Side-chain substitutions in a nanobody against a bdelloid MD-2-related protein

The target is an MD-2-related lipid-recognition domain-containing protein from bdelloid rotifers, and the sequence used may cover just one domain of it. The site combines a stretch of strand with a proline-containing loop, and the binder is a nanobody (VHH).

Target sequence: MTFNRLTLFLFFLLNLTICAAQLQHPFKQCSSRRTGEVLKASVNAPCGKEYCTFYKGTDARLEFTFKLRKKAHKVRAKVTATIGTIDHDFVLPNHDVCQLLGGCPLKIDHLYSYHNSMFVSPTYPSVKINQMRYYLIDGKGREVACVSLPVMITEKDSKP

Starting nanobody: EVQLVESGGGLVQPGGSLRLSCAASRFISPDSWMYWVRQAPGKGLEWVSEIYVEDGETKYPDSVKGRFTISRDNAKNTLYLQMNSLRPEDTAVYYCAAFVLERIGGKNYAKVYRGQGTLVTVSS

Co-folded model of the target and the binder:
Amino acid sequence: MTFNRLTLFLFFLLNLTICAAQLQHPFKQCSSRRTGEVLKASVNAPCGKEYCTFYKGTDARLEFTFKLRKKAHKVRAKVTATIGTIDHDFVLPNHDVCQLLGGCPLKIDHLYSYHNSMFVSPTYPSVKINQMRYYLIDGKGREVACVSLPVMITEKDSKP
Amino acid sequence: EVQLVESGGGLVQPGGSLRLSCAASRFISPDSWMYWVRQAPGKGLEWVSEIYVEDGETKYPDSVKGRFTISRDNAKNTLYLQMNSLRPEDTAVYYCAAFVLERIGGKNYAKVYRGQGTLVTVSS
């Protein structure tokens, strides 16, 4: 094989470039037909190798930054949870995101920061949510952005 | 729609026992969790016990572990909370609650139901 190390180095660099668009574990962009891209995501909860832990009686605040490939109007938030193998819709108290993001339409050349703060009710099950997905959806039903993470809902042993 | 009705609250001396009951107006699907939660005067809602309906697995916070027992009679569609070794700090309104996974019109939902509460007072 006369394939030189420069060619292997270029393949390596190409693979690194593709990976540079991925979110930090355990966050992932949700799949399919997004019209935007999530650049960074974080949550105010402890995250291990397998899941982030949401403690009952606390607020879970998820944040992500994103940019658009297409102008977006009437942007709303949606949250779903996969429990076992089935996705379930959660009702958000404030699903209209336009005001939160500084007004719609959202523009292509802008970097936006979205946050969602959810009270982890004591009446939520102590269960693993295999994928908790946070969507932003425009008025045409297009997925503007989507972030997922695995979550364990559990009780806190002592009050903060 | 599910209605939850609690009963069995009252006045009891420290060290005493009470058994709370919660009657559900319809069958609660096995893919559901049921709870006792409480609210002491001037405080927020506190989780007290959890049971997964399908397999009966139970969970408790440290504040009540070993003293409180959640149980369910599937045939009667009734949830119970046995409270032993009661303390003044157990004084609260106790609510029965359910987190129900259900399919309606081809869509899957997670819904929460809660009763009106029953008062438990632990005092000399």

All structures and binding effects here are computed, and none has been measured. Numbering runs sequentially along each chain and follows no antibody scheme.

In the starting model, the binder's CDR3 lies along the target strand from Ile86 to Phe90. The target loop from Pro122 to Val127 rests against residues from all three CDRs and the framework. Each candidate is made from the incumbent, meaning the best design so far, and compared with it.

The first candidate combines Glu50→Asn in CDR2 with Phe99→Asn in CDR3. Glu50 forms a salt bridge with target Lys56 and a hydrogen bond to the Ser126 backbone, while Phe99 rests on target Tyr124 and Pro125. Against the incumbent, this candidate loses on predicted affinity. It cannot be placed reliably on the target. Losing either the charge or the aromatic surface could be responsible.

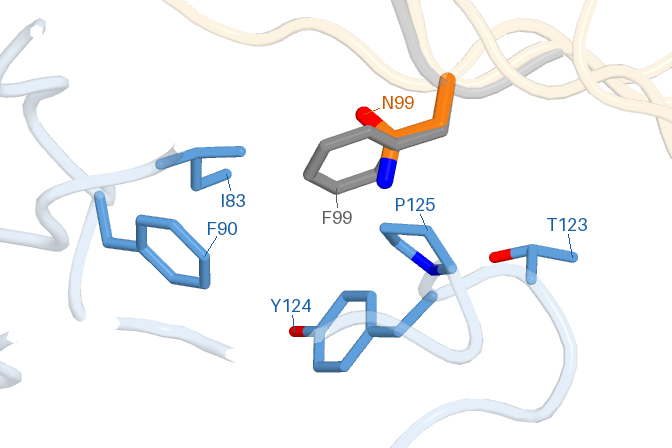
Phe99→Asn is overlaid on the earlier design's pose near target Phe90, Tyr124 and Pro125, with the old side chain gray, the new one orange and target residues blue. Each close-up shows one of several predicted models, with close polar atoms joined by dashes; the text goes by what most predictions agree on, which may be fewer bonds.

Trp33→Met changes a CDR1 residue whose indole lies against target Pro125 and Val127. With this substitution, predicted affinity falls. The bound arrangement is uncertain, but a flexible methionine is probably a poor replacement for a broad, flat ring against proline.

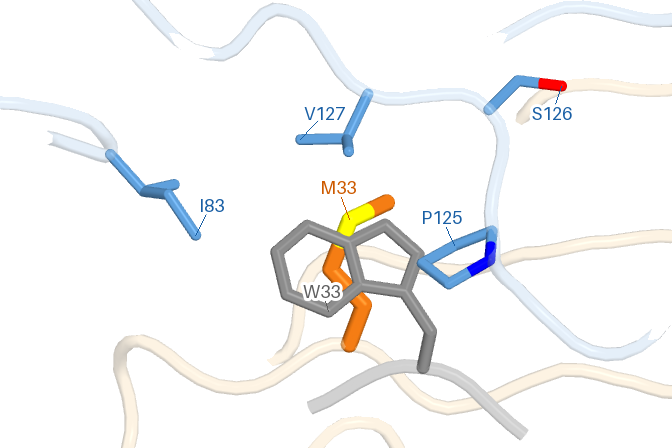
Trp33→Met is shown with target Pro125, Ser126 and Val127.

Ala97→Leu enlarges a side chain at the base of CDR3 that touches target Thr123. Modelled binding trails that of the incumbent, and no dependable pose emerges. Binder Tyr35 and Val37 also surround that threonine, so leucine may simply lack room.

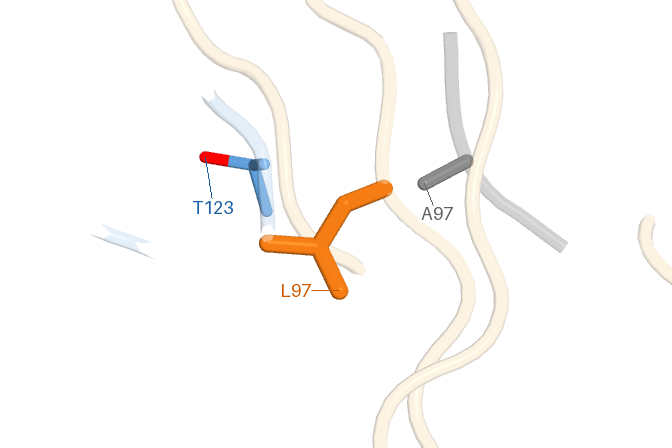
Ala97→Leu is shown beside target Thr123.

Val112→Asp alters a CDR3 residue that only grazes target Thr123. Following this substitution, the complex is predicted to be more stable, and the candidate becomes the incumbent. Asp112 sits against target Tyr124, while binder Trp47 loses its contact with target Pro122 and binder Glu50 loses its salt bridge. A polar side chain may suit this spot beside two hydroxyl-bearing residues, although the contacts alone do not explain the gain.

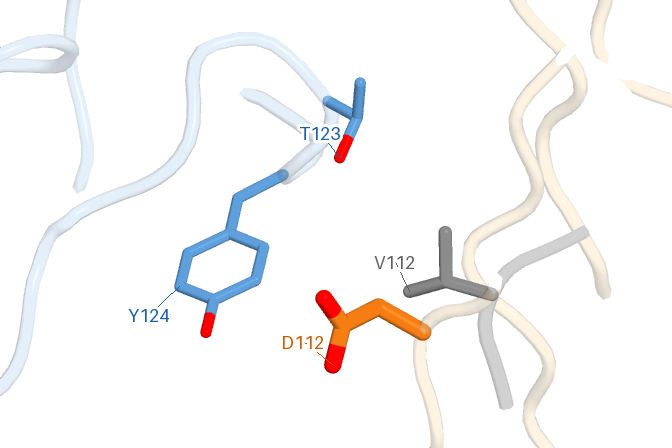
Val112→Asp is shown with target Thr123 and Tyr124.

Leu101→Ile and Tyr109→Phe come together in CDR3. Leu101 contacts target Ile83 and His88, and Tyr109 lies over target Asp89 and Val91. The pair loses heavily on predicted affinity, leaving no trustworthy model of the interface. Both substitutions look conservative, but isoleucine branches closer to the backbone and phenylalanine lacks the hydroxyl, and either difference might disturb the fit.

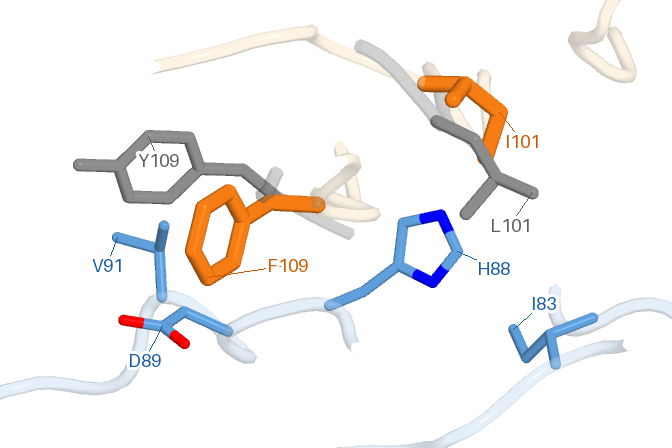
Leu101→Ile and Tyr109→Phe are overlaid on the earlier pose beside target Ile83, His88, Asp89 and Val91.

The next candidate carries Asn108→His and Ala110→Pro. Asn108 touches target Ile86 and His88, Ala110 touches target Phe90, and both make backbone-to-backbone hydrogen bonds with target Asp89. Expected affinity falls sharply, and the binder's placement is unresolved. Proline has no amide hydrogen to donate and restricts the backbone, so it could break this strand-like pairing, though its effect is not isolated here.

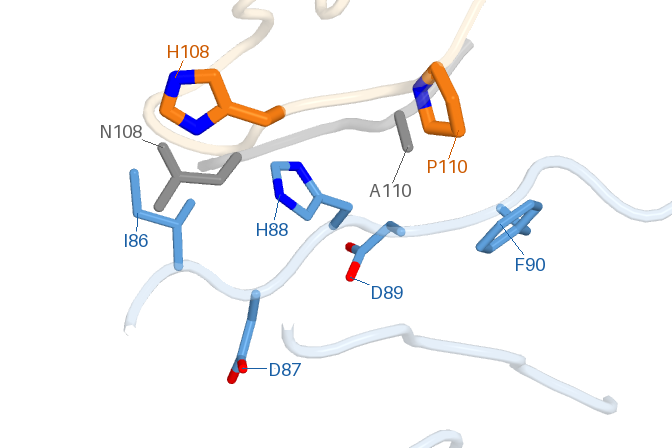
Asn108→His and Ala110→Pro are shown along the target strand from Ile86 to Phe90.

Tyr109→Pro replaces the ring lying over target Asp89 and Val91. Computed binding is weaker than the incumbent's. Pro109 only brushes target His88 and Asp89. Elsewhere, binder Arg103 reaches target Ile86, and binder Asn108 gains a hydrogen bond to the target Asp87 backbone. These additions apparently fail to offset the lost ring or the constrained backbone.

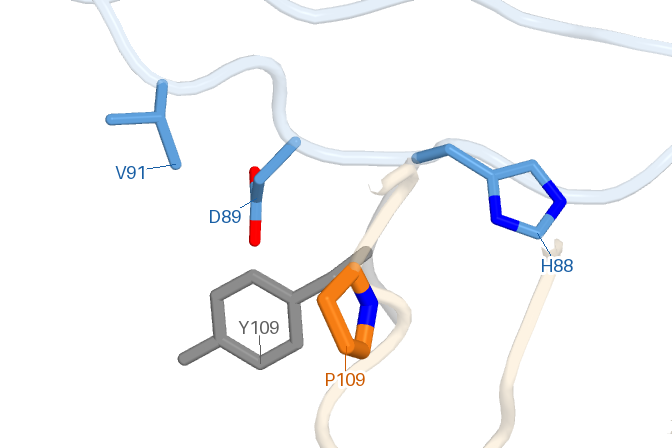
Tyr109→Pro is shown with target His88, Asp89 and Val91.

Asn108→Gln adds a methylene to the side chain that meets target Ile86 and His88. The modelled complex is much less stable, with no well-defined geometry. Since the amide is retained, the likely problem is its longer reach or extra flexibility next to the backbone pairing with target Asp89.

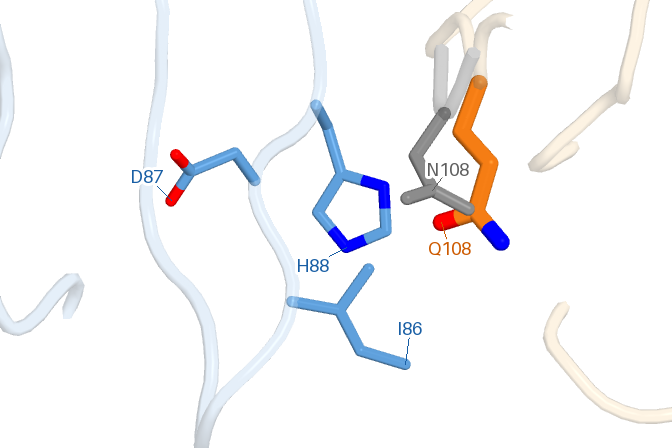
Asn108→Gln is shown with target Ile86, Asp87 and His88.

Tyr35→Arg is paired with Asn108→Ser. In CDR1, Tyr35 presses against target Thr123, while Asn108 lies on the target strand at Ile86 and His88. This candidate loses on predicted affinity by a wide margin, and its contacts cannot be assigned. Arginine may bring a charge into a snug part of the interface, and serine may cover too little of the strand.

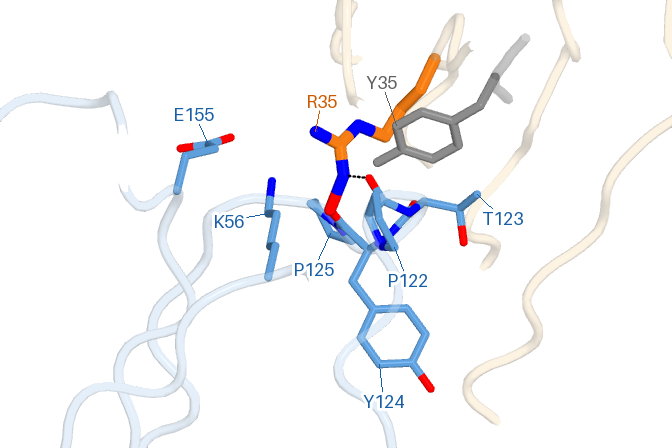
Tyr35→Arg is shown with target Lys56, Glu155 and the loop from Pro122 to Pro125.

Another candidate combines Asn108→Ser with Lys107→Tyr. Lys107 makes only glancing contact with target Asp89, the residue whose backbone pairs with binder Asn108. With these substitutions, computed affinity drops steeply, and no convincing bound structure results. Ser108 is common to this candidate and the previous one, which makes it a suspect, but it is not tested alone.

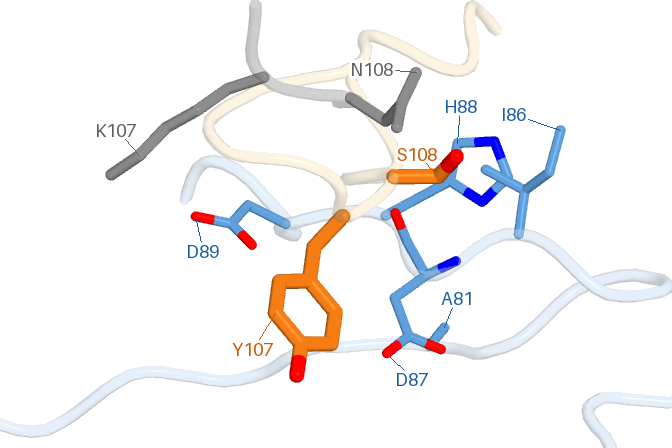
Lys107→Tyr and Asn108→Ser are overlaid on the earlier pose near target Ile86, His88 and Asp89.

Glu57→Ser comes with Asn108→His. Glu57, in CDR2, has no persistent contact with the target, whereas Asn108 meets target Ile86 and His88. Predicted binding surpasses that of the incumbent, so both substitutions are carried forward. Ser57 also makes no lasting contact, and His108 keeps the same neighbors and the backbone hydrogen bond with target Asp89. The flat imidazole might fit the strand better, or removing the charge at 57 might help, but the contacts do not settle it. Because histidine is acceptable here, Pro110 becomes the likelier cause of the earlier loss with His108.

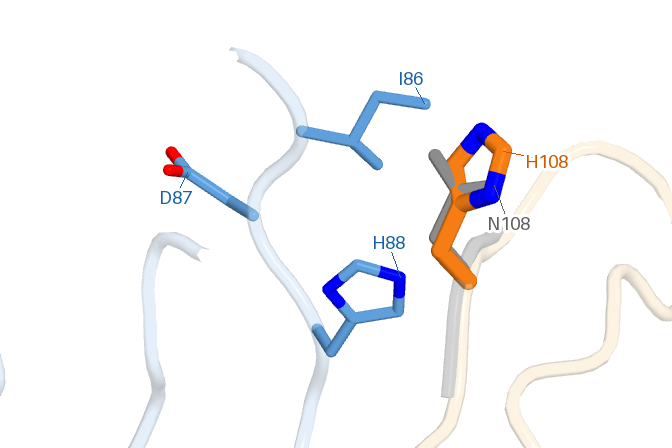
Asn108→His is shown with target Ile86, Asp87 and His88.

Phe99→Tyr and Asp112→Ser change two residues that touch target Tyr124, with Phe99 also contacting target Phe90 and Pro125. Following these substitutions, the complex is expected to be far less stable. No reliable pose is available. The added hydroxyl may be hard to bury among those rings, though serine at 112 could contribute too.

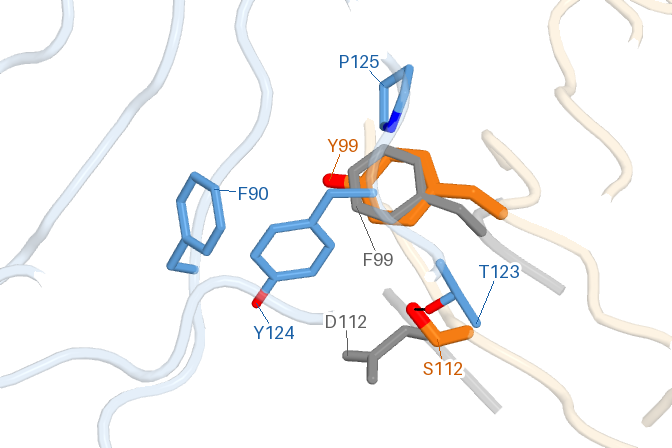
Phe99→Tyr and Asp112→Ser are shown with target Phe90, Thr123, Tyr124 and Pro125.

Trp33→Phe and Phe99→Ile alter the two binder rings that meet target Pro125, which also reach target Val127 and Tyr124 respectively. Against the incumbent, the candidate loses badly on modelled affinity, and its position on the target is uncertain. Both replacements are hydrophobic, which suggests that size and shape matter at one or both positions.

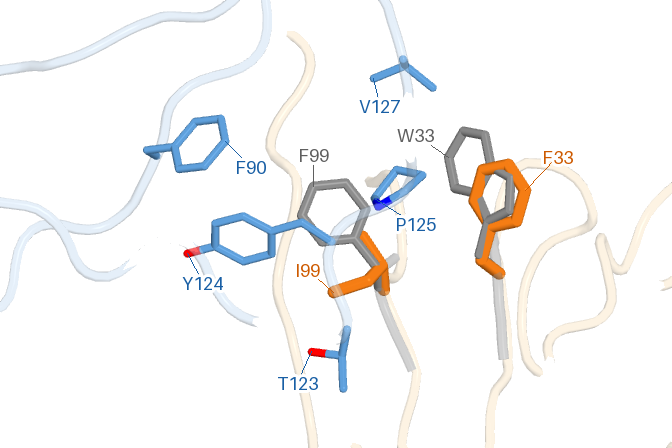
Trp33→Phe and Phe99→Ile are overlaid on the earlier pose beside target Phe90, Tyr124, Pro125 and Val127.

Tyr109→Pro is now made in the incumbent carrying Ser57 and His108, where the tyrosine rests on target Asp89. Predicted affinity falls. Proline again only skims target His88 and Asp89, and binder Asp112 loses its contact with target Tyr124. A loss in both backgrounds suggests that proline suits this strand-facing position poorly.

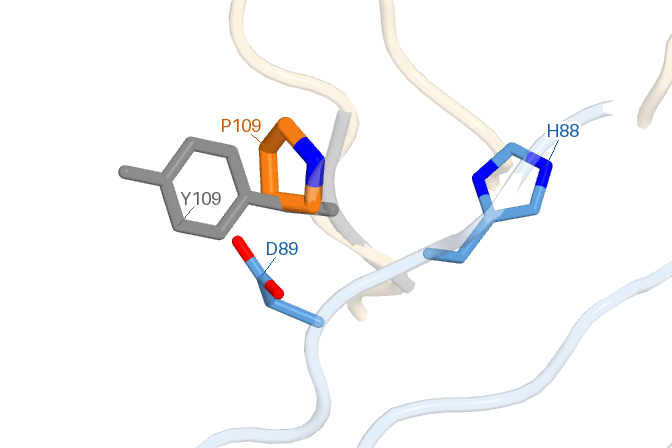
Tyr109→Pro is shown beside target His88 and Asp89.

Asp112→Val restores the starting residue where aspartate touches target Tyr124. Computed binding trails that of the incumbent. Valine also reaches Tyr124 here, and binder Tyr109 regains contact with target Val91, so the contacts do not account for the loss. The result agrees with the earlier comparison and suggests that polarity at 112 matters more than merely touching the tyrosine.

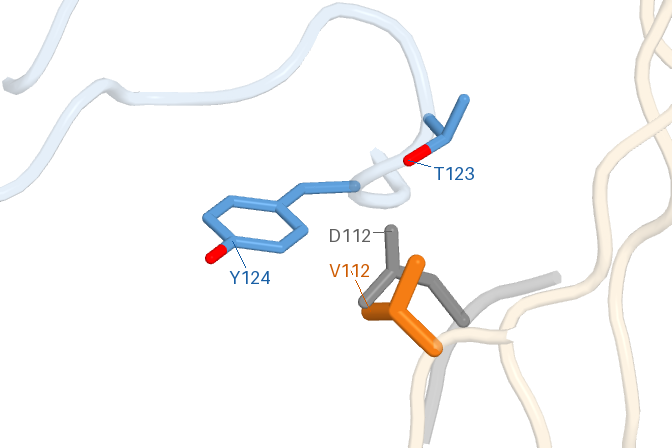
Asp112→Val is shown with target Thr123 and Tyr124.

Asp112→His puts an imidazole in place of the same carboxylate beside target Tyr124. Following this substitution, the modelled complex is more stable, and the candidate becomes the incumbent. His112 lies against both Thr123 and Tyr124 of the target and hydrogen-bonds to Thr123. It probably benefits from offering a flat packing surface and a polar group in one side chain.

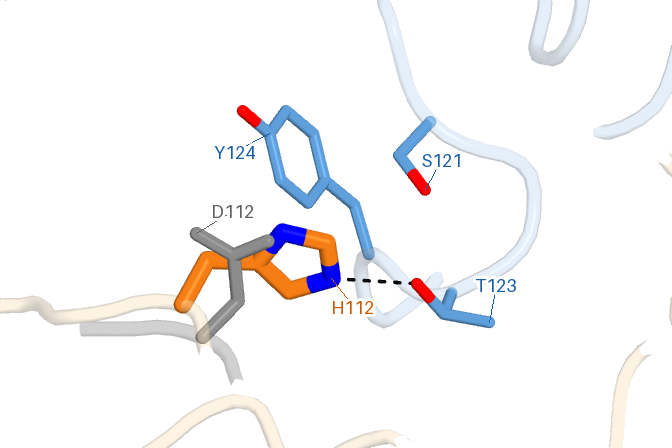
Asp112→His is shown with target Ser121, Thr123 and Tyr124.

That candidate ranks highest in the series. It differs from the start by Glu57→Ser, Asn108→His and Val112→His, is predicted to bind far better, and has a confidently modelled interface.

Final nanobody: EVQLVESGGGLVQPGGSLRLSCAASRFISPDSWMYWVRQAPGKGLEWVSEIYVEDGSTKYPDSVKGRFTISRDNAKNTLYLQMNSLRPEDTAVYYCAAFVLERIGGKHYAKHYRGQGTLVTVSS

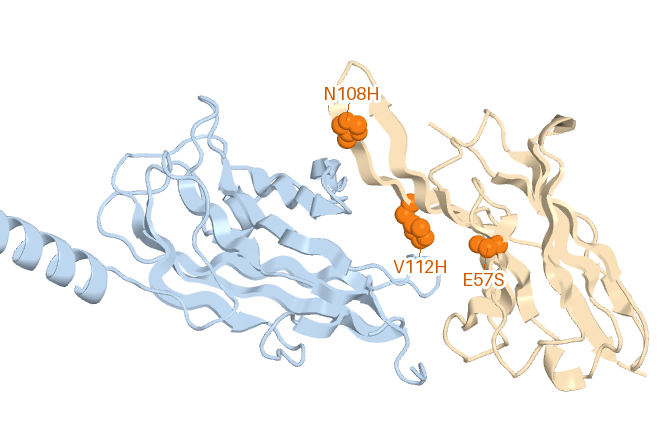
The whole final complex is shown with the target pale blue, the binder pale orange and the side chains that differ from the start as orange spheres.

At the target loop, the predictions favor aromatic side chains and a close fit. That means binder Trp33 and Phe99 around target Pro125, and Tyr35, Val37 and a small Ala97 around target Thr123. At binder position 112 they favor a side chain that both packs and hydrogen-bonds, with histidine ahead of aspartate and aspartate ahead of valine.

Along the target strand, they favor keeping the backbones of binder residues 108 and 110 paired with target Asp89, supported by hydrophobic Leu101 and aromatic Tyr109. Position 108 accepts asparagine or histidine, although the predicted gain with histidine cannot be separated from Ser57.

The predictions argue against methionine at 33, leucine at 97, glutamine at 108 and proline at 109. On the weaker evidence of paired substitutions, they also discourage replacing Tyr35, Phe99 or Leu101, shortening 108 to serine, or putting proline at 110.